This site asks a binder to cover oily side chains while accommodating the charged groups and exposed backbone beside them, which give up water when a partner arrives. The target is a DUF1289 domain-containing protein from Ramlibacter algicola, and the starting design is a helical minibinder of 91 residues. None of these binders has been made or assayed; all structures and binding effects are predictions.

Target sequence: MIDAARHVQGEWPKVQALAADERVPSPCNDVCRIDLASGFCEGCLRTIDEVVGWGASSDEQKREVWEQLKLRADAIAGGRPHPSPLPEGEGGQP

Starting binder: SLLLMKRLKKDFKEFAASGDPEDAQDFVAGVLMMLQADPNVDEKFVDKREKKFKKALKEGRKKGFSHKELVERFSPIMDEILEYLAENPNN

A model of the two together, with the target as the first chain:
């Protein structure tokens, strides 16, 4: 999972630099393996639903996914407990 | 496994209809991740399908496969997966 976090962190500045009308790149890096404990891809930190839905997603939805990936990556790379998937009113989960 | 079979058929139909070869990698990733997440699917079976998918993706990048060529290369692999799931309905 640390390698996936570093991949996301390394790509994040490129995603932030995209113009509003530029295509949002897929986070996939050919790992194609799920960590069952977290539910995240071991290569890109996406869930199955985020991976499967990527092709049909709008650019805005794709950017929202990247924002979540950045949060996941920072939690993993920082050695902090990752954000709990608690209810929105208590932990900011949607 | 009937739900997984339906989901995989739907996802492949959507990939085939997309016309975009750049969707191939995410399609393959989704298939493999869904198989790995199913506790009734044998890991050795998934590993063999992964090798076939990744070979097709690598060749497609090297030779510039069209979306149609990718669909044609993925179709027999998808058939193997669906046949496996039909023969192992205890999911």
């Amino acid at each position: 999972m640390i390698d996936a976090a570093r991949h996301v962190q390394g790509e994040w500045p490129k995603v932030q630099a995209l113009a509003a009308d530029e295509r949002v790149p897929s986070p996939c890096n050919d790992v194609c393996r799920i960590d069952l404990a977290s539910g995240f891809c071991e290569g890109c930190l996406r869930t199955i639903d985020e991976v499967v839905g990527w092709g049909a997603s709008s650019d805005e939805q794709k950017r929202e996914v990247w924002e979540q990936l950045k949060l996941r990556a920072d939690a993993i790379a920082g050695g902090r407990p990752h954000p709990s998937p608690l209810p929105e009113g208590e932990g900011g989960q949607p | 496994s009937l739900l997984l079979m339906k989901r995989l058929k739907k996802d492949f139909k959507e990939f085939a209809a997309s016309g975009d070869p750049e969707d191939a990698q995410d399609f393959v990733a989704g298939v493999l991740m869904m198989l790995q997440a199913d506790p009734n699917v044998d890991e050795k079976f998934v590993d063999k399908r992964e090798k076939k998918f990744k070979k097709a993706l690598k060749e497609g990048r090297k030779k510039g496969f069209s979306h149609k060529e990718l669909v044609e290369r993925f179709s027999p692999i998808m058939d193997e997966i669906l046949e496996y799931l039909a023969e192992n309905p205890n999911n």

Each mutant is built on the best design so far and compared with it. Residues belong to the binder unless marked as the target's.

## Mutant 1: positions 20 and 26

In the model, do Asp20→Glu and Asp26→Trp tighten or loosen the complex? They loosen it greatly and are dropped. Originally, loop residue Asp20 forms a salt bridge with target Arg23. Asp26, in helix 2, pairs with target Arg46, hydrogen-bonds to target Ser26 and rests against target Trp54. Tryptophan cannot replace that charge, but the mutant has no reliable placement, and neither substitution can be blamed alone.

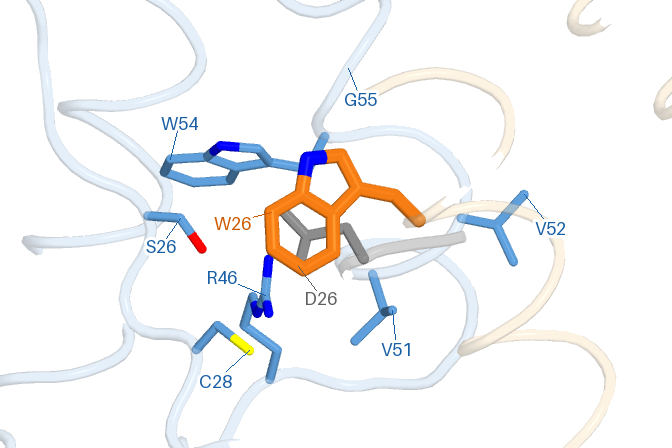
Asp26→Trp is shown near target Ser26, Arg46 and Trp54, with the old side chain gray, the new one orange and target residues blue. Each close-up shows one of several predicted models, with close polar atoms joined by dashes; some don't hold up in repeat predictions, and the text doesn't count them.

## Mutant 2: positions 32 and 33

How does the mutant with Leu32→Pro and Met33→Trp bind? It is predicted to bind far more weakly and is discarded. From helix 2, Leu32 touches target Cys32, while Met33 nestles among target Ile34, Cys41, Ile48 and Val51. Proline may distort the helix and tryptophan may crowd the pocket, though no dependable structure emerges to check.

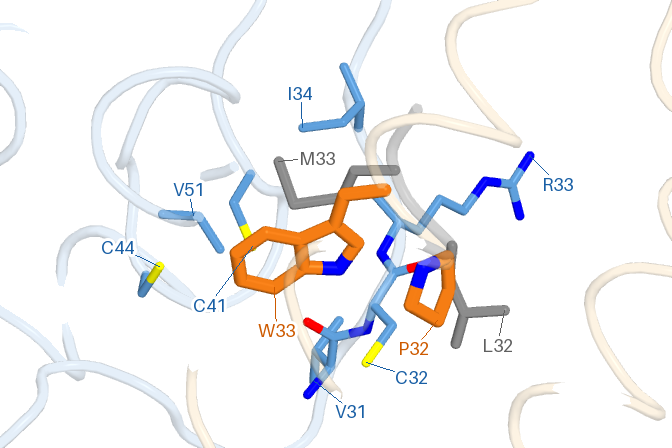
Leu32→Pro and Met33→Trp are shown with target Cys32, Ile34, Cys41 and Val51.

## Mutant 3: positions 26 and 30

Do Asp26→Tyr and Gly30→Gln make a stronger or weaker binder? Much weaker, by prediction, so the starting design stays. The acid facing target Arg46 disappears, and a side chain is added to helix 2 where Gly30 grazes target Val51 and Val52. Either could hurt, and the new arrangement is uncertain.

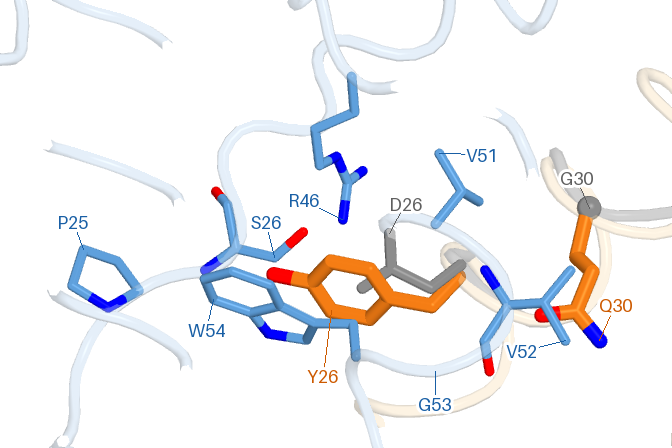
Asp26→Tyr and Gly30→Gln are laid onto the earlier design's pose, near target Arg46, Val51 and Val52.

## Mutant 4: positions 24 and 25

With Ala24→Gly and Gln25→Pro, does the binder become less sticky? No, it is modelled as about equally sticky, and the pair is not kept. In helix 2, position 24 has no lasting contact either way. Gln25 lies against target Cys28 and hydrogen-bonds to target Asp30, whereas proline only brushes them, suggesting that glutamine's contacts are dispensable.

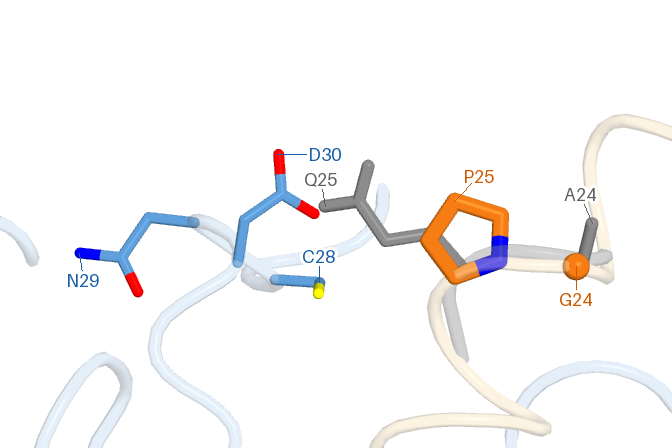
Ala24→Gly and Gln25→Pro are shown with target Cys28, Asn29 and Asp30.

## Mutant 5: position 29

Does Ala29→Leu improve binding? No, predicted binding worsens, so alanine stays. This helix 2 position keeps its contact with target Cys32 and adds target Val51, while Phe15 and Glu22 also gain contacts. However, Arg7 loses its salt bridge to target Asp49, and Gln36 and Lys54 lose hydrogen bonds to the target backbone. Leucine may nudge the binder out of alignment.

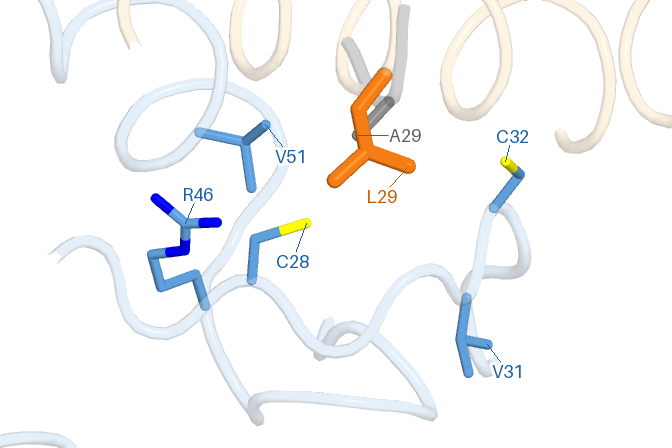
Ala29→Leu is shown among target Cys32, Arg46 and Val51.

## Mutant 6: position 22

Does Glu22→Gln weaken or strengthen the association? It does neither in the model and is not adopted. A salt bridge from helix 2 to target Arg23 becomes a hydrogen bond, and Lys54 gains contact with target Cys32. A neutral polar group seems sufficient here.

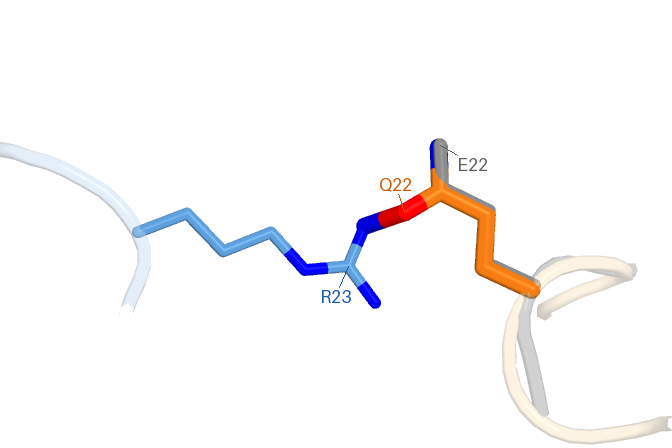
Glu22→Gln is shown beside target Arg23.

## Mutant 7: positions 36 and 54

Do Gln36→His and Lys54→Glu tighten or loosen the modelled complex? They loosen it sharply and are dropped. Gln36, in helix 2, hydrogen-bonds to the backbone of target Cys32 and Ile34; histidine retains only its packing against target Arg33. In helix 3, position 54 loses its bond to the backbone of target Asp30. A new salt bridge from Glu43 to target Arg33 apparently cannot offset these losses.

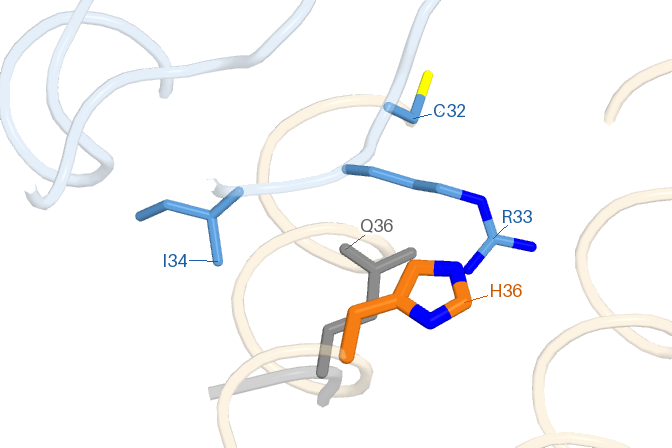
Gln36→His is shown with target Cys32, Arg33 and Ile34.

## Mutant 8: position 26

How does the mutant carrying only Asp26→Tyr bind? Its predicted binding is far weaker, so aspartate stays. Tyrosine lies against target Ser26 and Trp54 but gives up the hydrogen bond to that serine and the salt bridge to target Arg46. Gln36 also loses a backbone bond. This substitution is damaging by itself, probably because ring packing cannot replace a well-placed carboxylate.

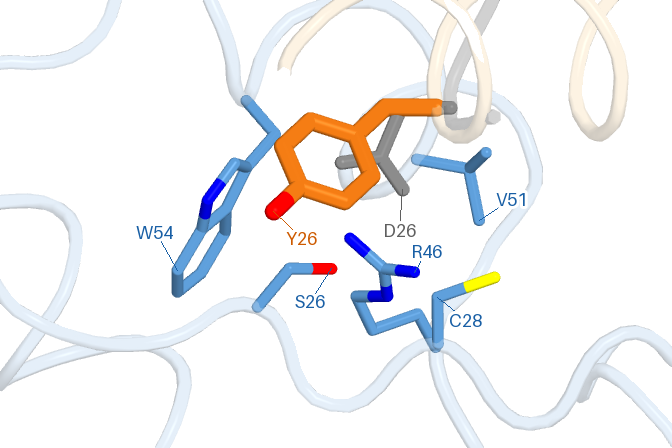
Asp26→Tyr is shown among target Ser26, Arg46 and Trp54.

## Mutant 9: positions 22 and 26

Is the binder stronger or weaker with Glu22→Tyr and Asp26→Pro? Far weaker in the calculation, and both are discarded. The acids facing target Arg23 and Arg46 are gone, and no trustworthy placement results. Earlier mutants make Asp26 the likelier loss, although this pair cannot separate the effects.

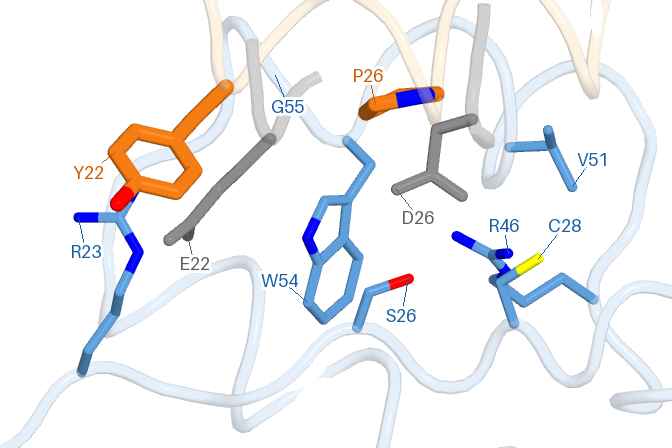
Glu22→Tyr and Asp26→Pro are shown with target Arg23, Ser26 and Arg46.

## Mutant 10: position 11

Does Asp11→Phe make the binder less sticky? No, it is predicted to be stickier and becomes the best design so far. Aspartate in helix 1 hardly reaches target Val52, whereas phenylalanine settles against it. An oily ring plausibly suits valine better than a charge does. Elsewhere, Lys54 gains contact with target Cys32, and Met34 leaves target Ile48.

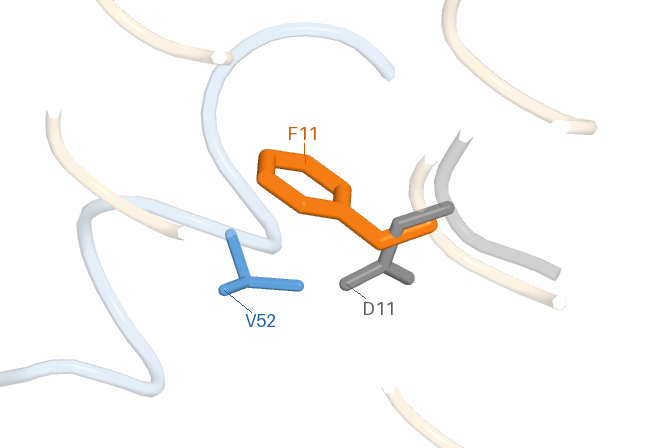
Asp11→Phe is shown beside target Val52.

## Mutant 11: positions 36 and 50

Do Gln36→Ile and Glu50→Gly improve binding? No, computed binding is worse, and neither is kept. Isoleucine touches target Arg33 and Ile34, but its side chain cannot make glutamine's hydrogen bonds. Glycine removes a salt bridge to target Arg33 and may destabilize helix 3. Both could contribute.

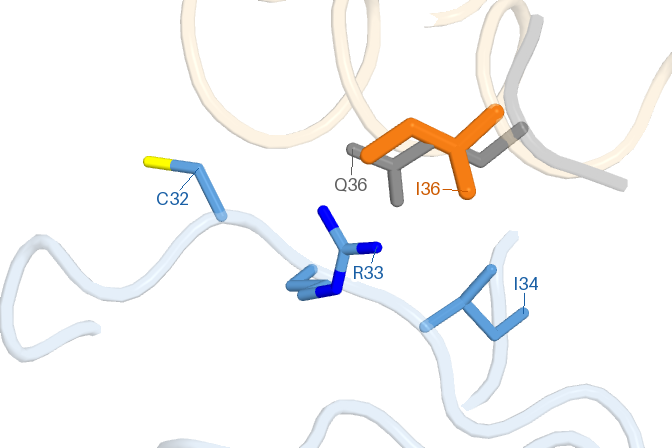
Gln36→Ile is shown with target Cys32, Arg33 and Ile34.

## Mutant 12: position 54

Does Lys54→Arg weaken or strengthen the association? Neither, by prediction, so lysine stays. Arginine trades packing against target Cys32 for hydrogen bonds to the backbone of target Asp30 and Val31. Meanwhile, Arg61 loses its salt bridge to target Asp30, so gains and losses may cancel.

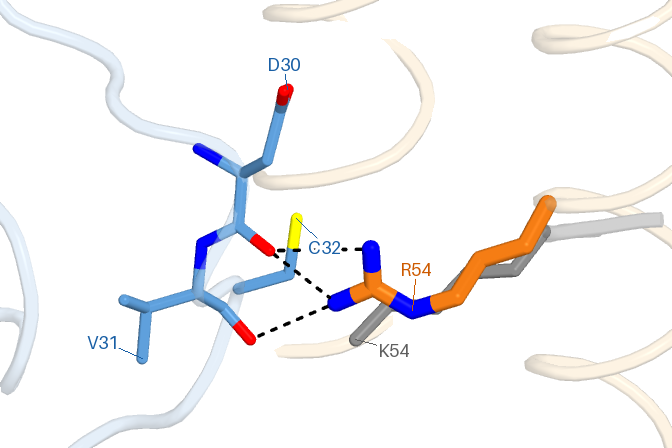
Lys54→Arg is shown near target Asp30, Val31 and Cys32.

## Mutant 13: positions 37 and 61

Do Ala37→Leu and Arg61→Asn tighten or loosen the computed complex? They loosen it and are dropped. Leucine in helix 2 turns glancing contacts with target Ile34 and Ile48 into packing, but asparagine in helix 3 forfeits the salt bridge to target Asp30. Lys54 also leaves target Cys32. Mutant 12 loses the same bridge without a net penalty, so that loss may not be the whole explanation.

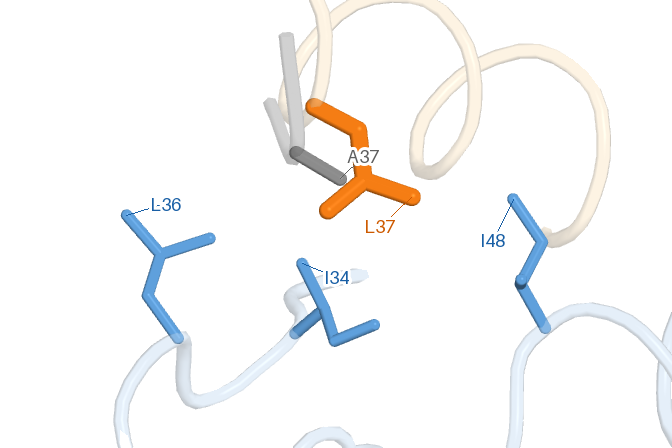
Ala37→Leu is shown among target Ile34, Leu36 and Ile48.

## Mutant 14: position 33

How does the Met33→Pro mutant bind? It is expected to bind far more weakly, so methionine stays. Proline touches target Cys32, Ile34 and Ile48 but misses target Cys41 and Val51. It probably underfills the pocket and, lacking a backbone NH, may also disturb helix 2.

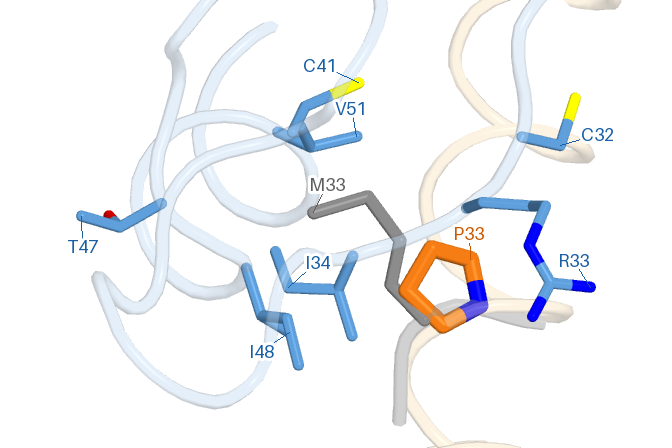
Met33→Pro is shown with target Ile34, Cys41, Ile48 and Val51.

## Mutant 15: positions 29 and 50

Do Ala29→Glu and Glu50→Ala give a stronger or weaker binder? Neither; predicted binding is about on par, and the pair is not kept. Glu29 adds packing against target Cys28 and Val51 and a salt bridge to target Arg46, while Ala50 abandons the bridge to target Arg33. These effects may balance, so size alone may not explain leucine's result at position 29.

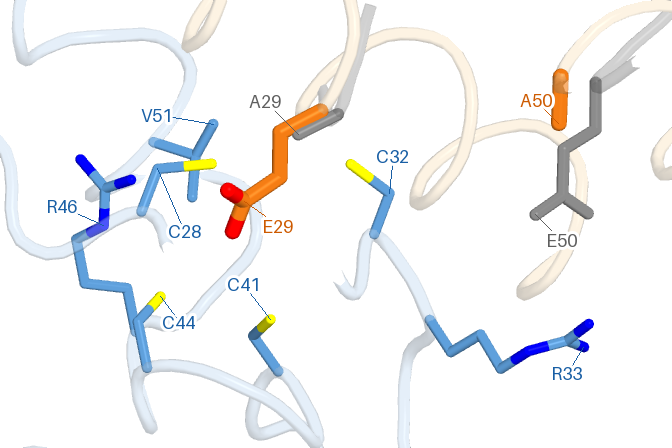
Ala29→Glu and Glu50→Ala are shown with target Cys28, Arg33, Arg46 and Val51.

## Mutant 16: positions 25 and 32

With Gln25→Arg and Leu32→Val, does the binder become less sticky? No, it is modelled as stickier, and both join Phe11 in the best design so far. Arginine keeps glutamine's packing and backbone hydrogen bond at target Cys28 and forms a salt bridge with target Asp30, which Arg61 relinquishes. Valine still touches target Cys32, though Ala29 no longer does. The new charge pair is a plausible cause, but neither substitution is tried alone.

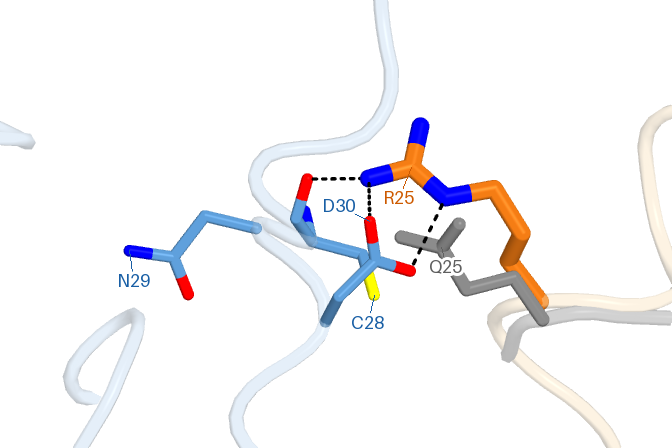
Gln25→Arg is shown with target Cys28, Asn29 and Asp30.

## Mutant 17: position 65

Does Phe65→Leu improve binding? No, it is roughly neutral in the model and is not adopted. Neither side chain at this loop position makes lasting contact with the target.

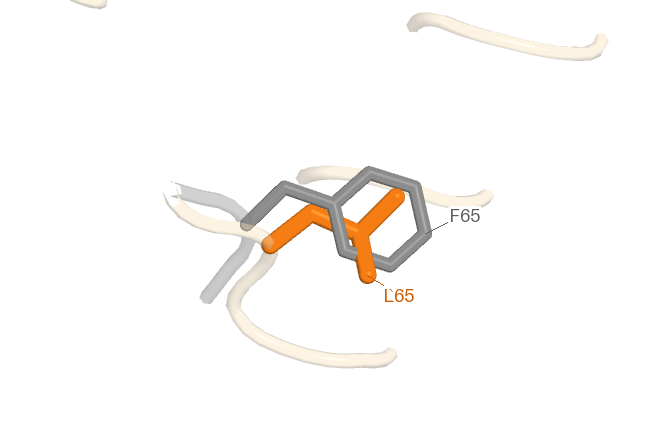
Phe65→Leu is shown with no target residue close enough to draw.

## What the target wants

The best design overall is mutant 16, which carries Asp11→Phe, Gln25→Arg and Leu32→Val and is predicted to bind far better than the starting design.

Final binder: SLLLMKRLKKFFKEFAASGDPEDARDFVAGVVMMLQADPNVDEKFVDKREKKFKKALKEGRKKGFSHKELVERFSPIMDEILEYLAENPNN

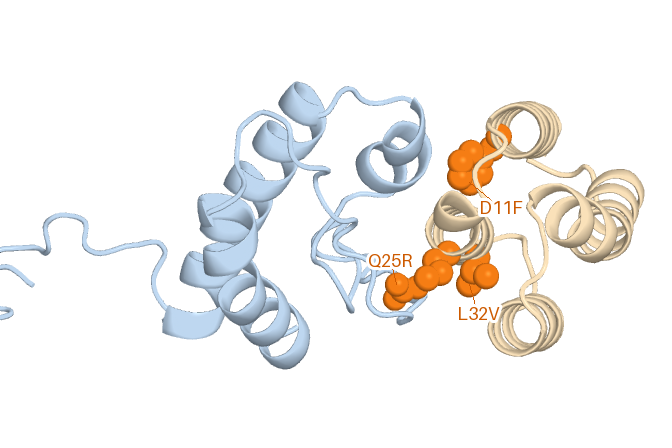
The whole final complex is shown with the target pale blue, the binder pale orange and the side chains that differ from the start as orange spheres.

The predictions favor an interface centred on helix 2. It offers a small acid at position 26 for target Ser26 and Arg46, a flexible, oily methionine at 33 for the pocket of target Ile34, Cys41, Ile48 and Val51, and a glutamine at 36 to hydrogen-bond to the target backbone. The case for Gln36 rests on paired substitutions.

Around that core, the predictions favor phenylalanine at 11 against target Val52, and arginine at 25 facing target Asp30 together with valine at 32. Arg7, Asp20 and Lys54 supply further polar contacts, while position 22 tolerates glutamine and 54 tolerates arginine.

They argue against aromatic residues at 26, leucine at 29 and proline in the core of the interface, although proline at 25 is tolerated alongside glycine at 24. Added bulk looks most promising where it meets an oily target surface and leaves the neighbouring salt bridges and hydrogen bonds in place.